Reading a minibinder against HigB, mutation by mutation

The target is the bacterial mRNA interferase HigB, and the binder is a minibinder of 84 residues.

Target sequence: MRVIAKKTLQNFWEKFPNSKQQLLSWYQVFDKNNFDNSNAVKAVFGSADFIGNNKVIFNICGNHYRLIVKINYTTQIVYILFVGTHSEYDNLKNIKTL
Starting binder sequence: HNHIFSKAELIAILFILDFIIEFLMKKLKKVESSGKGKSKKGKKIIKILKILIKILFAIHEIASDELDDVKDEEKKKKKKNHHQ

In silico complex, binder last:
């Protein structure tokens, strides 16, 4: 899948270096694979939270960081909507409108 | 360092292109799976759709690379302002 925008992840792990290994691992899995549906994603990322409208929440470094994406399974494109600390995630007002 | 499009405009362009590409890919799938896809005319339509989809993906990739550049330049601006 094509991940948009890789720079968003790079900027984040420059600020939070302990997130780099797991964010890069996440990026490489999505970059190297195509996923036909949410079940295929769930099979690889068992703890992912599917919040509707093709949006998915990933836990990075346990509960320290949240990654929210939107996936187009037809075009095989993944959009990074949010990456932040658990605290920053808790302060989001409208996850469904990201 | 003059960008034609803002960050917000590039994000909108990417989502619009993605919707158009998805629509065309679904149309292509319908034509390929139908009896019409086996005719000479249907095979030509399939080829045209594939070419158009490739062009739109290339434009989407260019817009995505531009978005990365805009984000990188925003980060450099913030660093420069902190040192001034």
């Amino acid at each position: 899948m094509r991940v948009i925008a890789k720079k968003t992840l790079q900027n984040f792990w420059e600020k939070f270096p302990n997130s780099k290994q797991q964010l890069l691992s996440w990026y490489q899995v999505f970059d190297k694979n195509n996923f036909d549906n949410s079940n295929a994603v769930k099979a690889v990322f068992g703890s992912a939270d599917f919040i509707g409208n093709n949006k998915v929440i990933f836990n990075i470094c346990g509960n320290h960081y949240r990654l929210i994406v939107k996936i187009n399974y037809t075009t095989q494109i993944v959009y990074i909507l949010f990456v932040g600390t658990h605290s920053e995630y808790d302060n989001l007002k409208n996850i469904k409108t990201l | 360092h003059n960008h034609i499009f803002s960050k917000a405009e590039l994000i909108a362009i990417l989502f619009i292109l993605d919707f158009i590409i998805e629509f065309l890919m679904k149309k292509l799938k319908k034509v390929e799976s139908s009896g019409k896809g086996k005719s000479k005319k249907g095979k030509k339509i399939i080829k045209i759709l594939k070419i158009l989809i490739k062009i739109l993906f290339a434009i989407h990739e260019i817009a995505s690379d531009e978005l990365d550049d805009v984000k990188d330049e925003e980060k450099k601006k913030k660093k420069k302002n902190h040192h001034q």

Every structure here is a computed model, and whether a mutation helps, hurts or leaves binding unchanged is likewise a computed judgement, not a measurement.

What happens if the starting binder takes I21V, L67I and D72G together? I21, on the binder's helix 1, packs against the target's T75. On helix 2, L67 only grazes the target's I4 and A5, while D72 packs on the target's K7 and forms a salt bridge with it. This candidate is predicted to be harmless, no better and no worse, so the starting design stays the running best. V21 still rests on T75, but I67 and G72 make no steady contact, and binder D68 loses its hold on K7. Valine is nearly as greasy as isoleucine, which may be why that swap is tolerated; the three effects can't be separated.

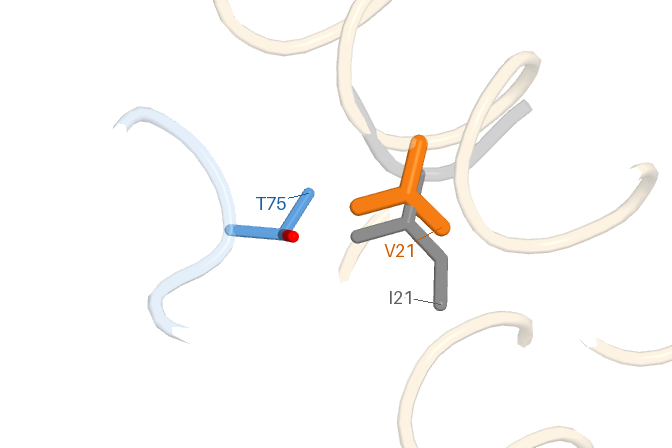
Close-up of I21V, with the old side chain in gray, the new one in orange and the target's T75 in blue. In every panel, a dashed line is a polar contact in that particular model; the text goes by what most predictions agree on, which may be fewer bonds.

Can a histidine replace the aspartate at position 68? In the running best, D68 on helix 2 packs on the target's K7 and hydrogen-bonds to its backbone. D68H is predicted to be strongly harmful, and it is dropped. The model gives no placement for H68 that can be trusted, so no new contacts can be read. A plausible reason is that a bulky ring without a dependable negative charge is a poor neighbor for a lysine.

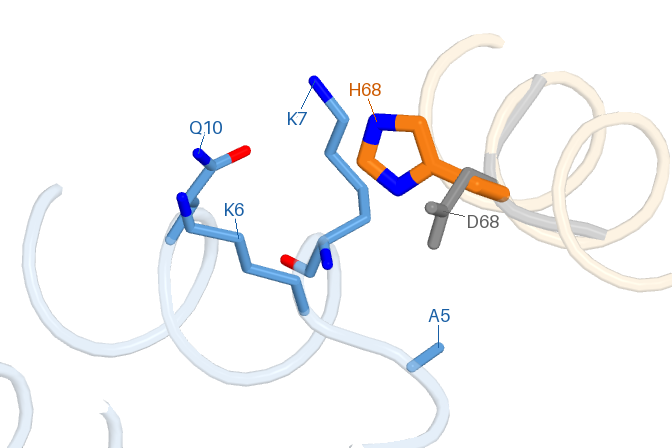
Close-up of D68H, laid onto the earlier design's pose, with the target's A5, K6, K7 and Q10.

Does helix 1 gain from a greasy residue at position 22? There E22 hydrogen-bonds to the target's N72 and packs on T74. E22L, tried alone, is expected to be strongly harmful, and the running best is unchanged. Again the complex isn't modelled with confidence. Leucine's side chain can't form hydrogen bonds, so the link to N72 probably has no substitute.

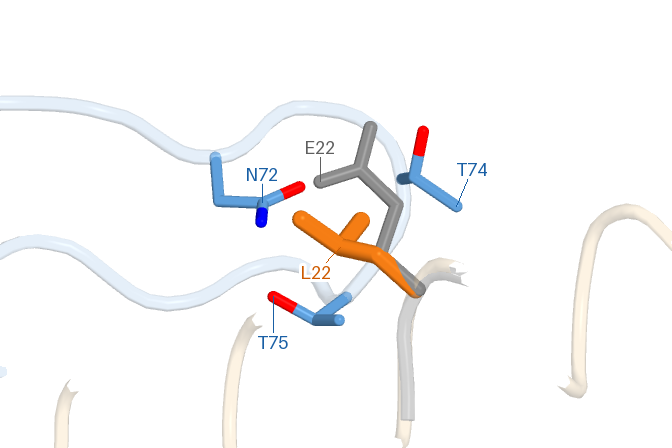
Close-up of E22L, laid onto the earlier design's pose, with the target's N72, T74 and T75.

How much does the length of M25 matter? This helix 1 methionine packs on two threonines in a target loop, T74 and T75. M25S is predicted to be harmful, though less severely than the previous two candidates, and it is not kept. S25 just reaches T74 and misses T75, and D68's hydrogen bond to the backbone of K7 disappears too. Serine is probably too short to cover this loop.

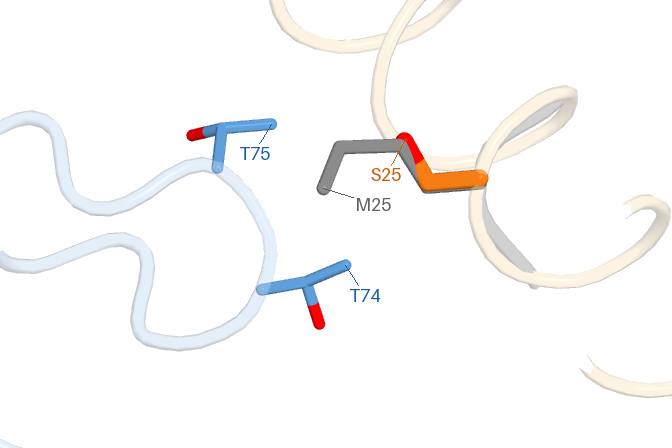
Close-up of M25S, with the target's T74 and T75.

What if a large aromatic residue gives way to a charged one? F57, on helix 2, packs on the target's T75, and the mutation is F57R. It is predicted to be helpful, and R57 is carried forward in a new running best. Its side chain hydrogen-bonds to the backbone of T75, while D68's hydrogen bond to the K7 backbone is lost. The likely advantage is polarity: arginine can form a hydrogen bond here that phenylalanine cannot.

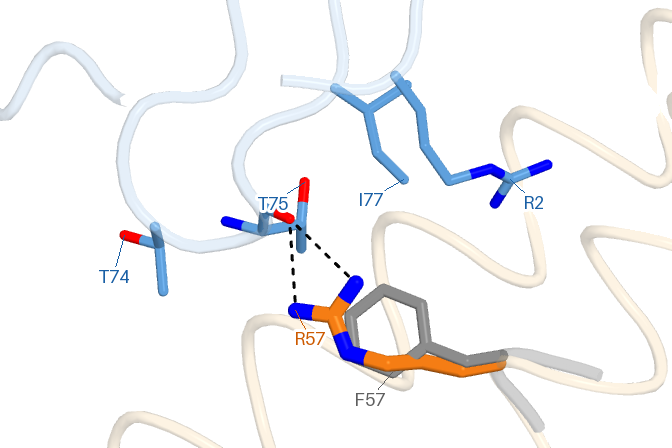
Close-up of F57R, with the target's R2, T74, T75 and I77.

Can three charged positions change at once, through E22K, K71Q and K75Y? E22 still serves N72 and T74. On helix 2, K71 packs on the target's A5 and hydrogen-bonds to T8, and K75 packs on N11 and forms a salt bridge with E14. The prediction is strongly harmful, and none of the three is kept. With no reliable pose, the new contacts are unknown. K75Y removes the positive charge that faced E14, which may contribute, but the blame can't be divided.

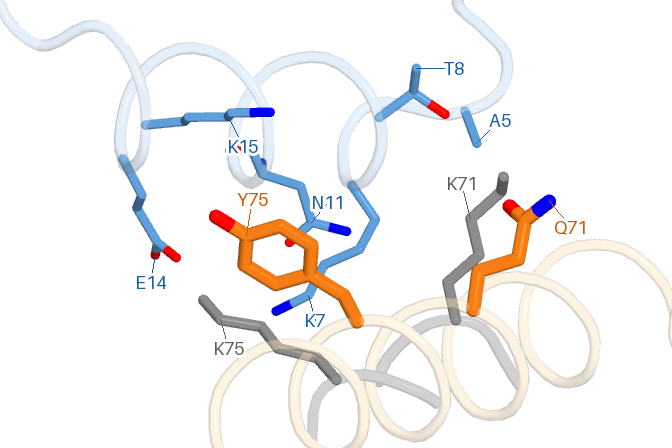
Close-up of K71Q and K75Y, laid onto the earlier design's pose, with the target's A5, K7, T8, N11, E14 and K15.

And if position 71 changes alone, to isoleucine? K71 touches A5 and T8, as before. K71I is predicted to be helpful, so I71 joins R57 in the running best. I71 packs on the target's K7, and binder L67 now packs on A5, although D18 gives up a hydrogen bond to the target's Y79. Removing a positive charge close to K7 may ease repulsion between two lysines.

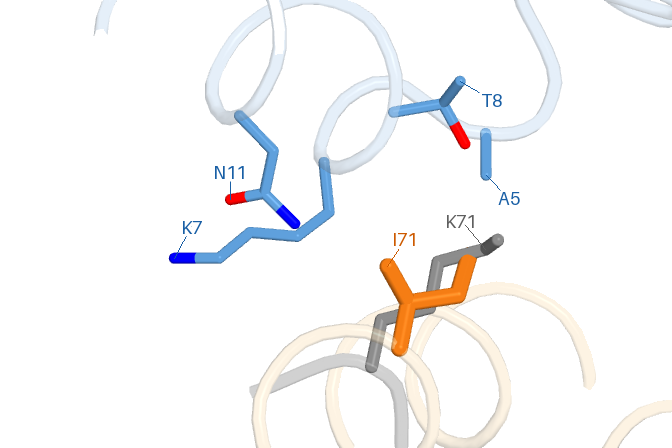
Close-up of K71I, with the target's A5, K7, T8 and N11.

Is the charge on D18 needed, or only its hydrogen bonding? D18, on helix 1, hydrogen-bonds to the target's N72 and T75 and packs on both, as well as on Y79. The test is D18Q. It is predicted to be harmful, and D18 stays. Yet Q18 keeps both hydrogen bonds and adds packing on I77, and the backbone of binder L14 gains a hydrogen bond to Y79. The contacts don't explain this result.

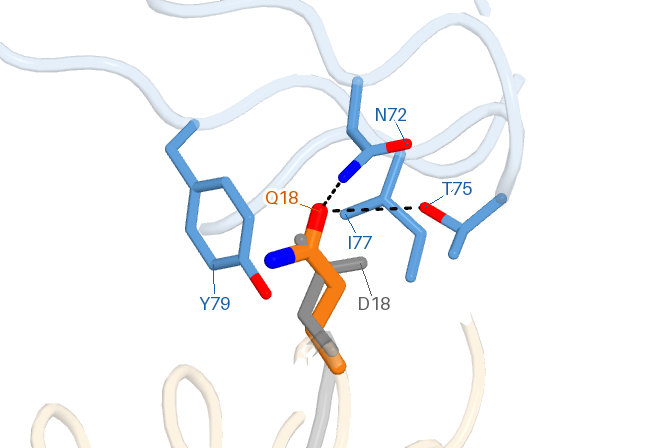
Close-up of D18Q, with the target's N72, T75, I77 and Y79.

What does an aromatic residue do at position 18, in D18F combined with R57Q and L67I? At this stage D18 holds N72 and T75, R57 hydrogen-bonds to the backbone of T75, and L67 packs on A5. The candidate is predicted to be strongly harmful and is set aside. No pose is clear enough to show what the new residues touch. Phenylalanine's side chain can't replace D18's hydrogen bonds, a likely part of the problem, but the other two mutations may share in it.

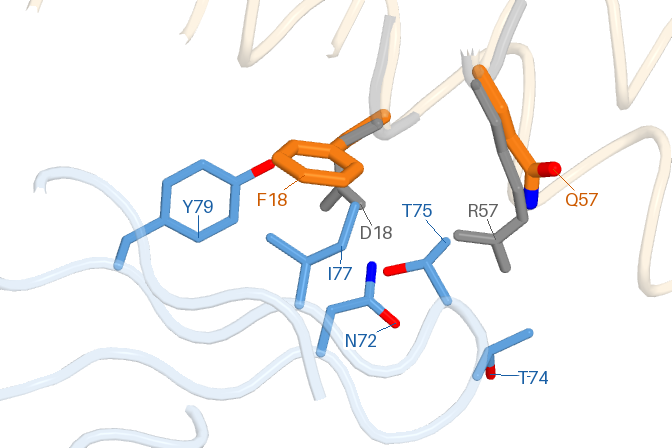
Close-up of D18F and R57Q, laid onto the earlier design's pose, with the target's N72, T74, T75, I77 and Y79.

Can F15L, M25K and D68N be combined? F15, on helix 1, packs on the target's Y79; M25 covers T74 and T75; D68 packs on K7 and hydrogen-bonds to its backbone. Together they are predicted to be harmless, with no gain that would replace the running best. L15 packs on Y79 and K70, K25 hydrogen-bonds to the backbone of T74, and N68 keeps only its packing on K7. Elsewhere, R57 loses its hydrogen bond to T75 and H60 its packing on I4 and I77, while D18 and E22 gain hydrogen bonds to Y79 and T74. Gains and losses may simply offset each other.

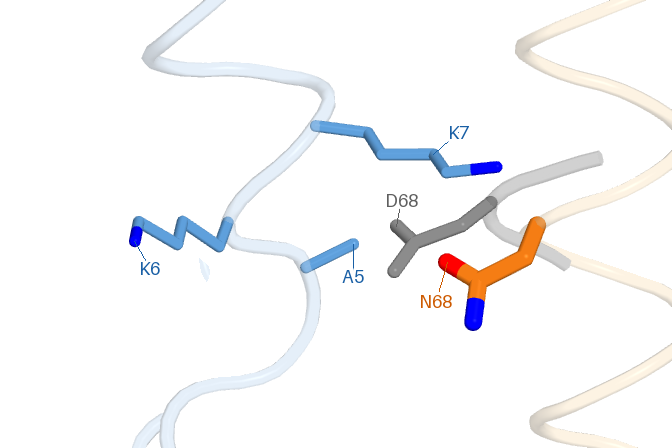
Close-up of D68N, with the target's A5, K6 and K7.

What about I21Q, D68G and K75Q together? I21 packs on T75, D68 holds K7, and K75 pairs with E14 while packing on N11. This set is predicted to be harmful, and the running best stands. Q21 and G68 hardly make contact with T75 and K7, and Q75 keeps N11 but not the salt bridge. L67 also leaves A5, though D18 gains a hydrogen bond to Y79. Uncharged glutamine can't form a salt bridge with E14, one possible cause among three.

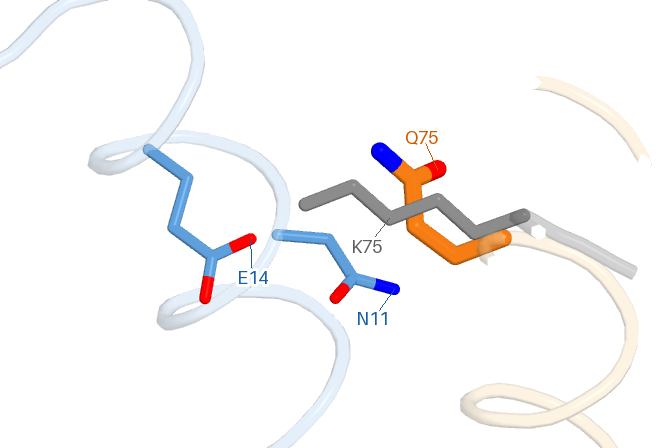
Close-up of K75Q, with the target's N11 and E14.

Would F15Y, D68E and D72E change much, being such close relatives of the originals? F15 packs on Y79, D68 packs on K7 and hydrogen-bonds to its backbone, and D72 packs on K7 and forms a salt bridge with it. The trio is predicted to be helpful, and all three are carried forward. Y15 still packs on Y79 and E72 repeats D72's contacts, while E68 packs on A5 and K7 and hydrogen-bonds to the backbone of K6 and K7. D18 regains Y79, and L67 loses A5. Glutamate's extra length may explain the wider reach at 68, but no single mutation can claim the gain.

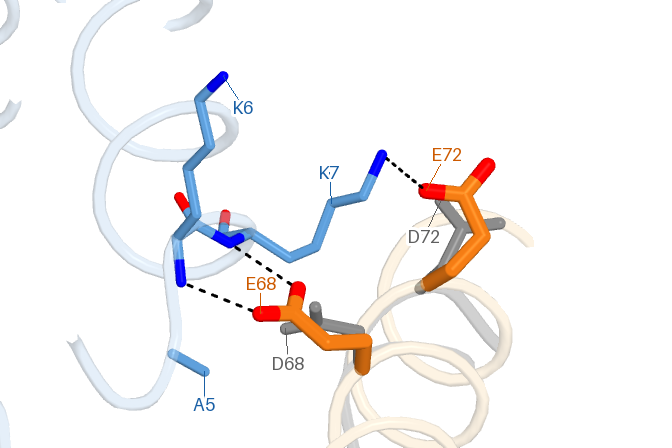
Close-up of D68E and D72E, with the target's A5, K6 and K7.

Does the binder need E61? This helix 2 residue packs on the target's R2 and forms a salt bridge with it. E61G, made alone, is predicted to be harmless, neither gaining nor losing enough to displace the running best. G61 scarcely meets R2, and S64's hydrogen bond to R2 goes as well, while the backbone of L14 gains one to Y79. Binder D65 also pairs with R2, and its negative charge may be enough there.

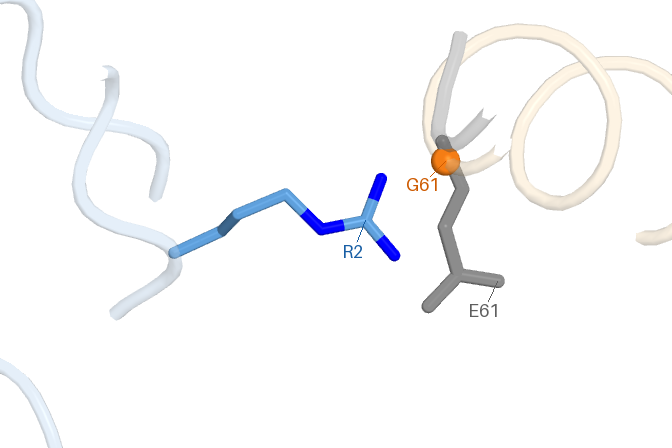
Close-up of E61G, with the target's R2.

Can H60 become phenylalanine, with V31I and I53V alongside? H60, on helix 2, packs on the target's I4 and I77 and hydrogen-bonds to Y79; V31 and I53 have no steady contact. The result is predicted to be harmless, and the running best is kept. F60 still packs on I4 and I77 without the hydrogen bond, D18 adds packing on I77, and positions 31 and 53 remain clear of the target. An aromatic ring at 60 probably preserves the greasy contact.

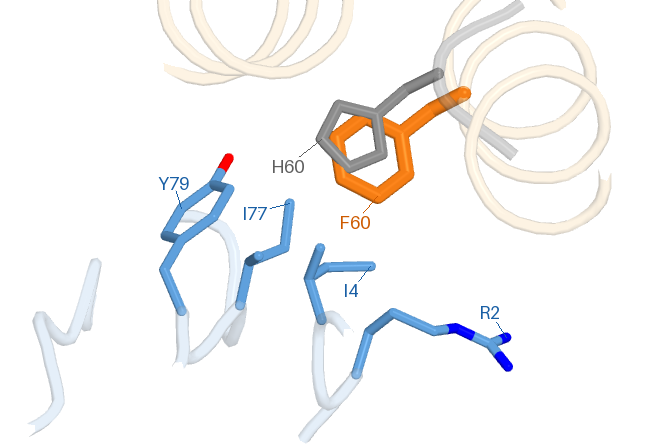
Close-up of H60F, with the target's R2, I4, I77 and Y79.

What if position 60 carries an arginine instead? H60 has the same three partners, and H60R is the only mutation. It is predicted to be strongly harmful and is rejected. R60 packs on I77 but loses I4 and Y79; L14 moves onto I4, and R57 drops its hydrogen bond to T75. A long, charged side chain likely sits poorly against two isoleucines.

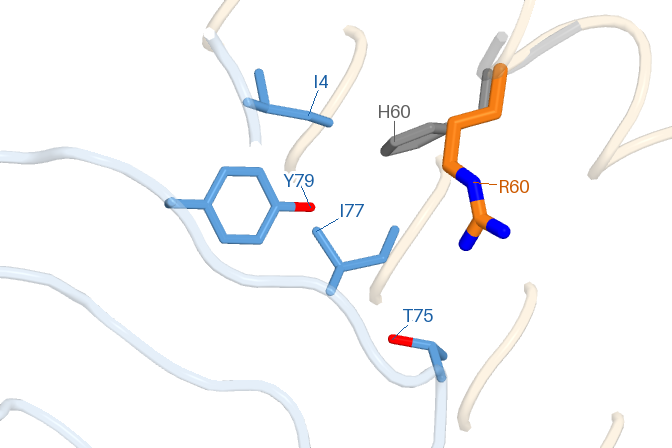
Close-up of H60R, with the target's I4, T75, I77 and Y79.

Does H60F fare differently beside I4L and I11M? These two are binder residues, at the start of the chain and on helix 1, and neither has a steady target contact; H60 is as before. This candidate too is predicted to be harmless, and nothing is carried forward. M11 now packs on Y79, L4 touches nothing, and F60 again packs on I4 and I77 without the hydrogen bond to Y79. The new methionine contact may make up for the lost polar one.

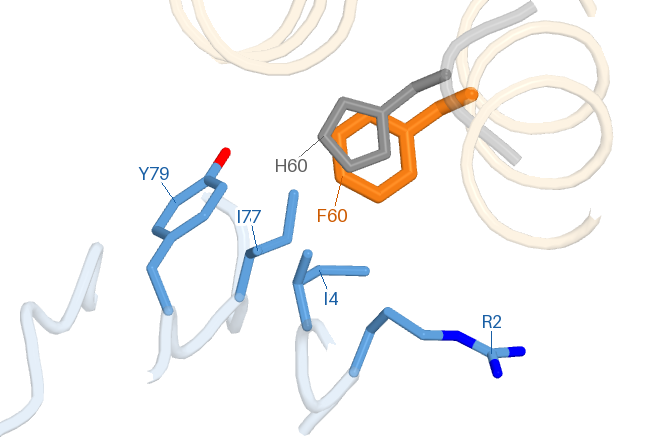
Close-up of H60F, with the target's R2, I4, I77 and Y79.

The best design overall is therefore the one that carries F57R, K71I, F15Y, D68E and D72E. It is predicted to be far better than the starting binder.

Final binder sequence: HNHIFSKAELIAILYILDFIIEFLMKKLKKVESSGKGKSKKGKKIIKILKILIKILRAIHEIASDELEDVIEEEKKKKKKNHHQ

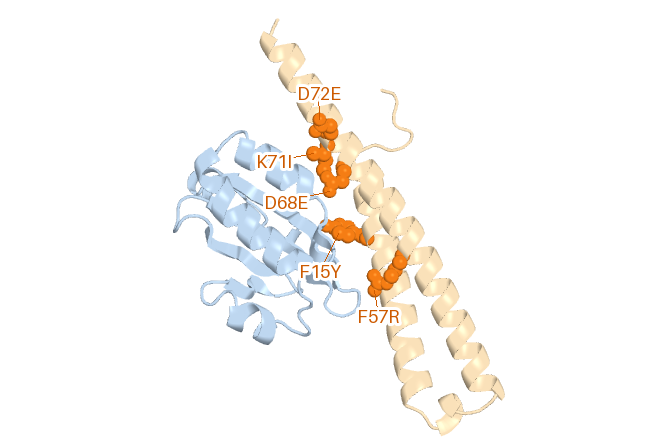
The whole final complex, with the target in pale blue, the binder in pale orange and the side chains that differ from the start as orange spheres.

What does this target want from a binder? Around its N72, T74 and T75, the predictions favor polar partners on helix 1: glutamate at 22, where leucine alone is strongly harmful, and aspartate at 18, where even glutamine costs something. Position 25 needs reach, since serine falls short, while lysine is tolerated in a group. At 57, arginine is favored over phenylalanine.

Near the target's K7, the predictions favor acidic residues at 68 and isoleucine rather than lysine at 71. Histidine at 68 is best avoided; the case for glutamate there is less certain, because it arrived with two other mutations. An acid at 72 suits K7 but may not be essential, as glycine was harmless in a group. Lysine at 75 suits E14, though its replacements were tested only in combinations.

Against the target's I4 and I77, position 60 favors an aromatic ring, histidine or phenylalanine, and not arginine. Position 15 accepts phenylalanine, tyrosine or, in a group, leucine against Y79. Position 21 suits a small greasy residue facing T75, although the evidence against glutamine is shared with other mutations. E61 looks dispensable, despite its salt bridge: a visible contact is not always one the prediction depends on.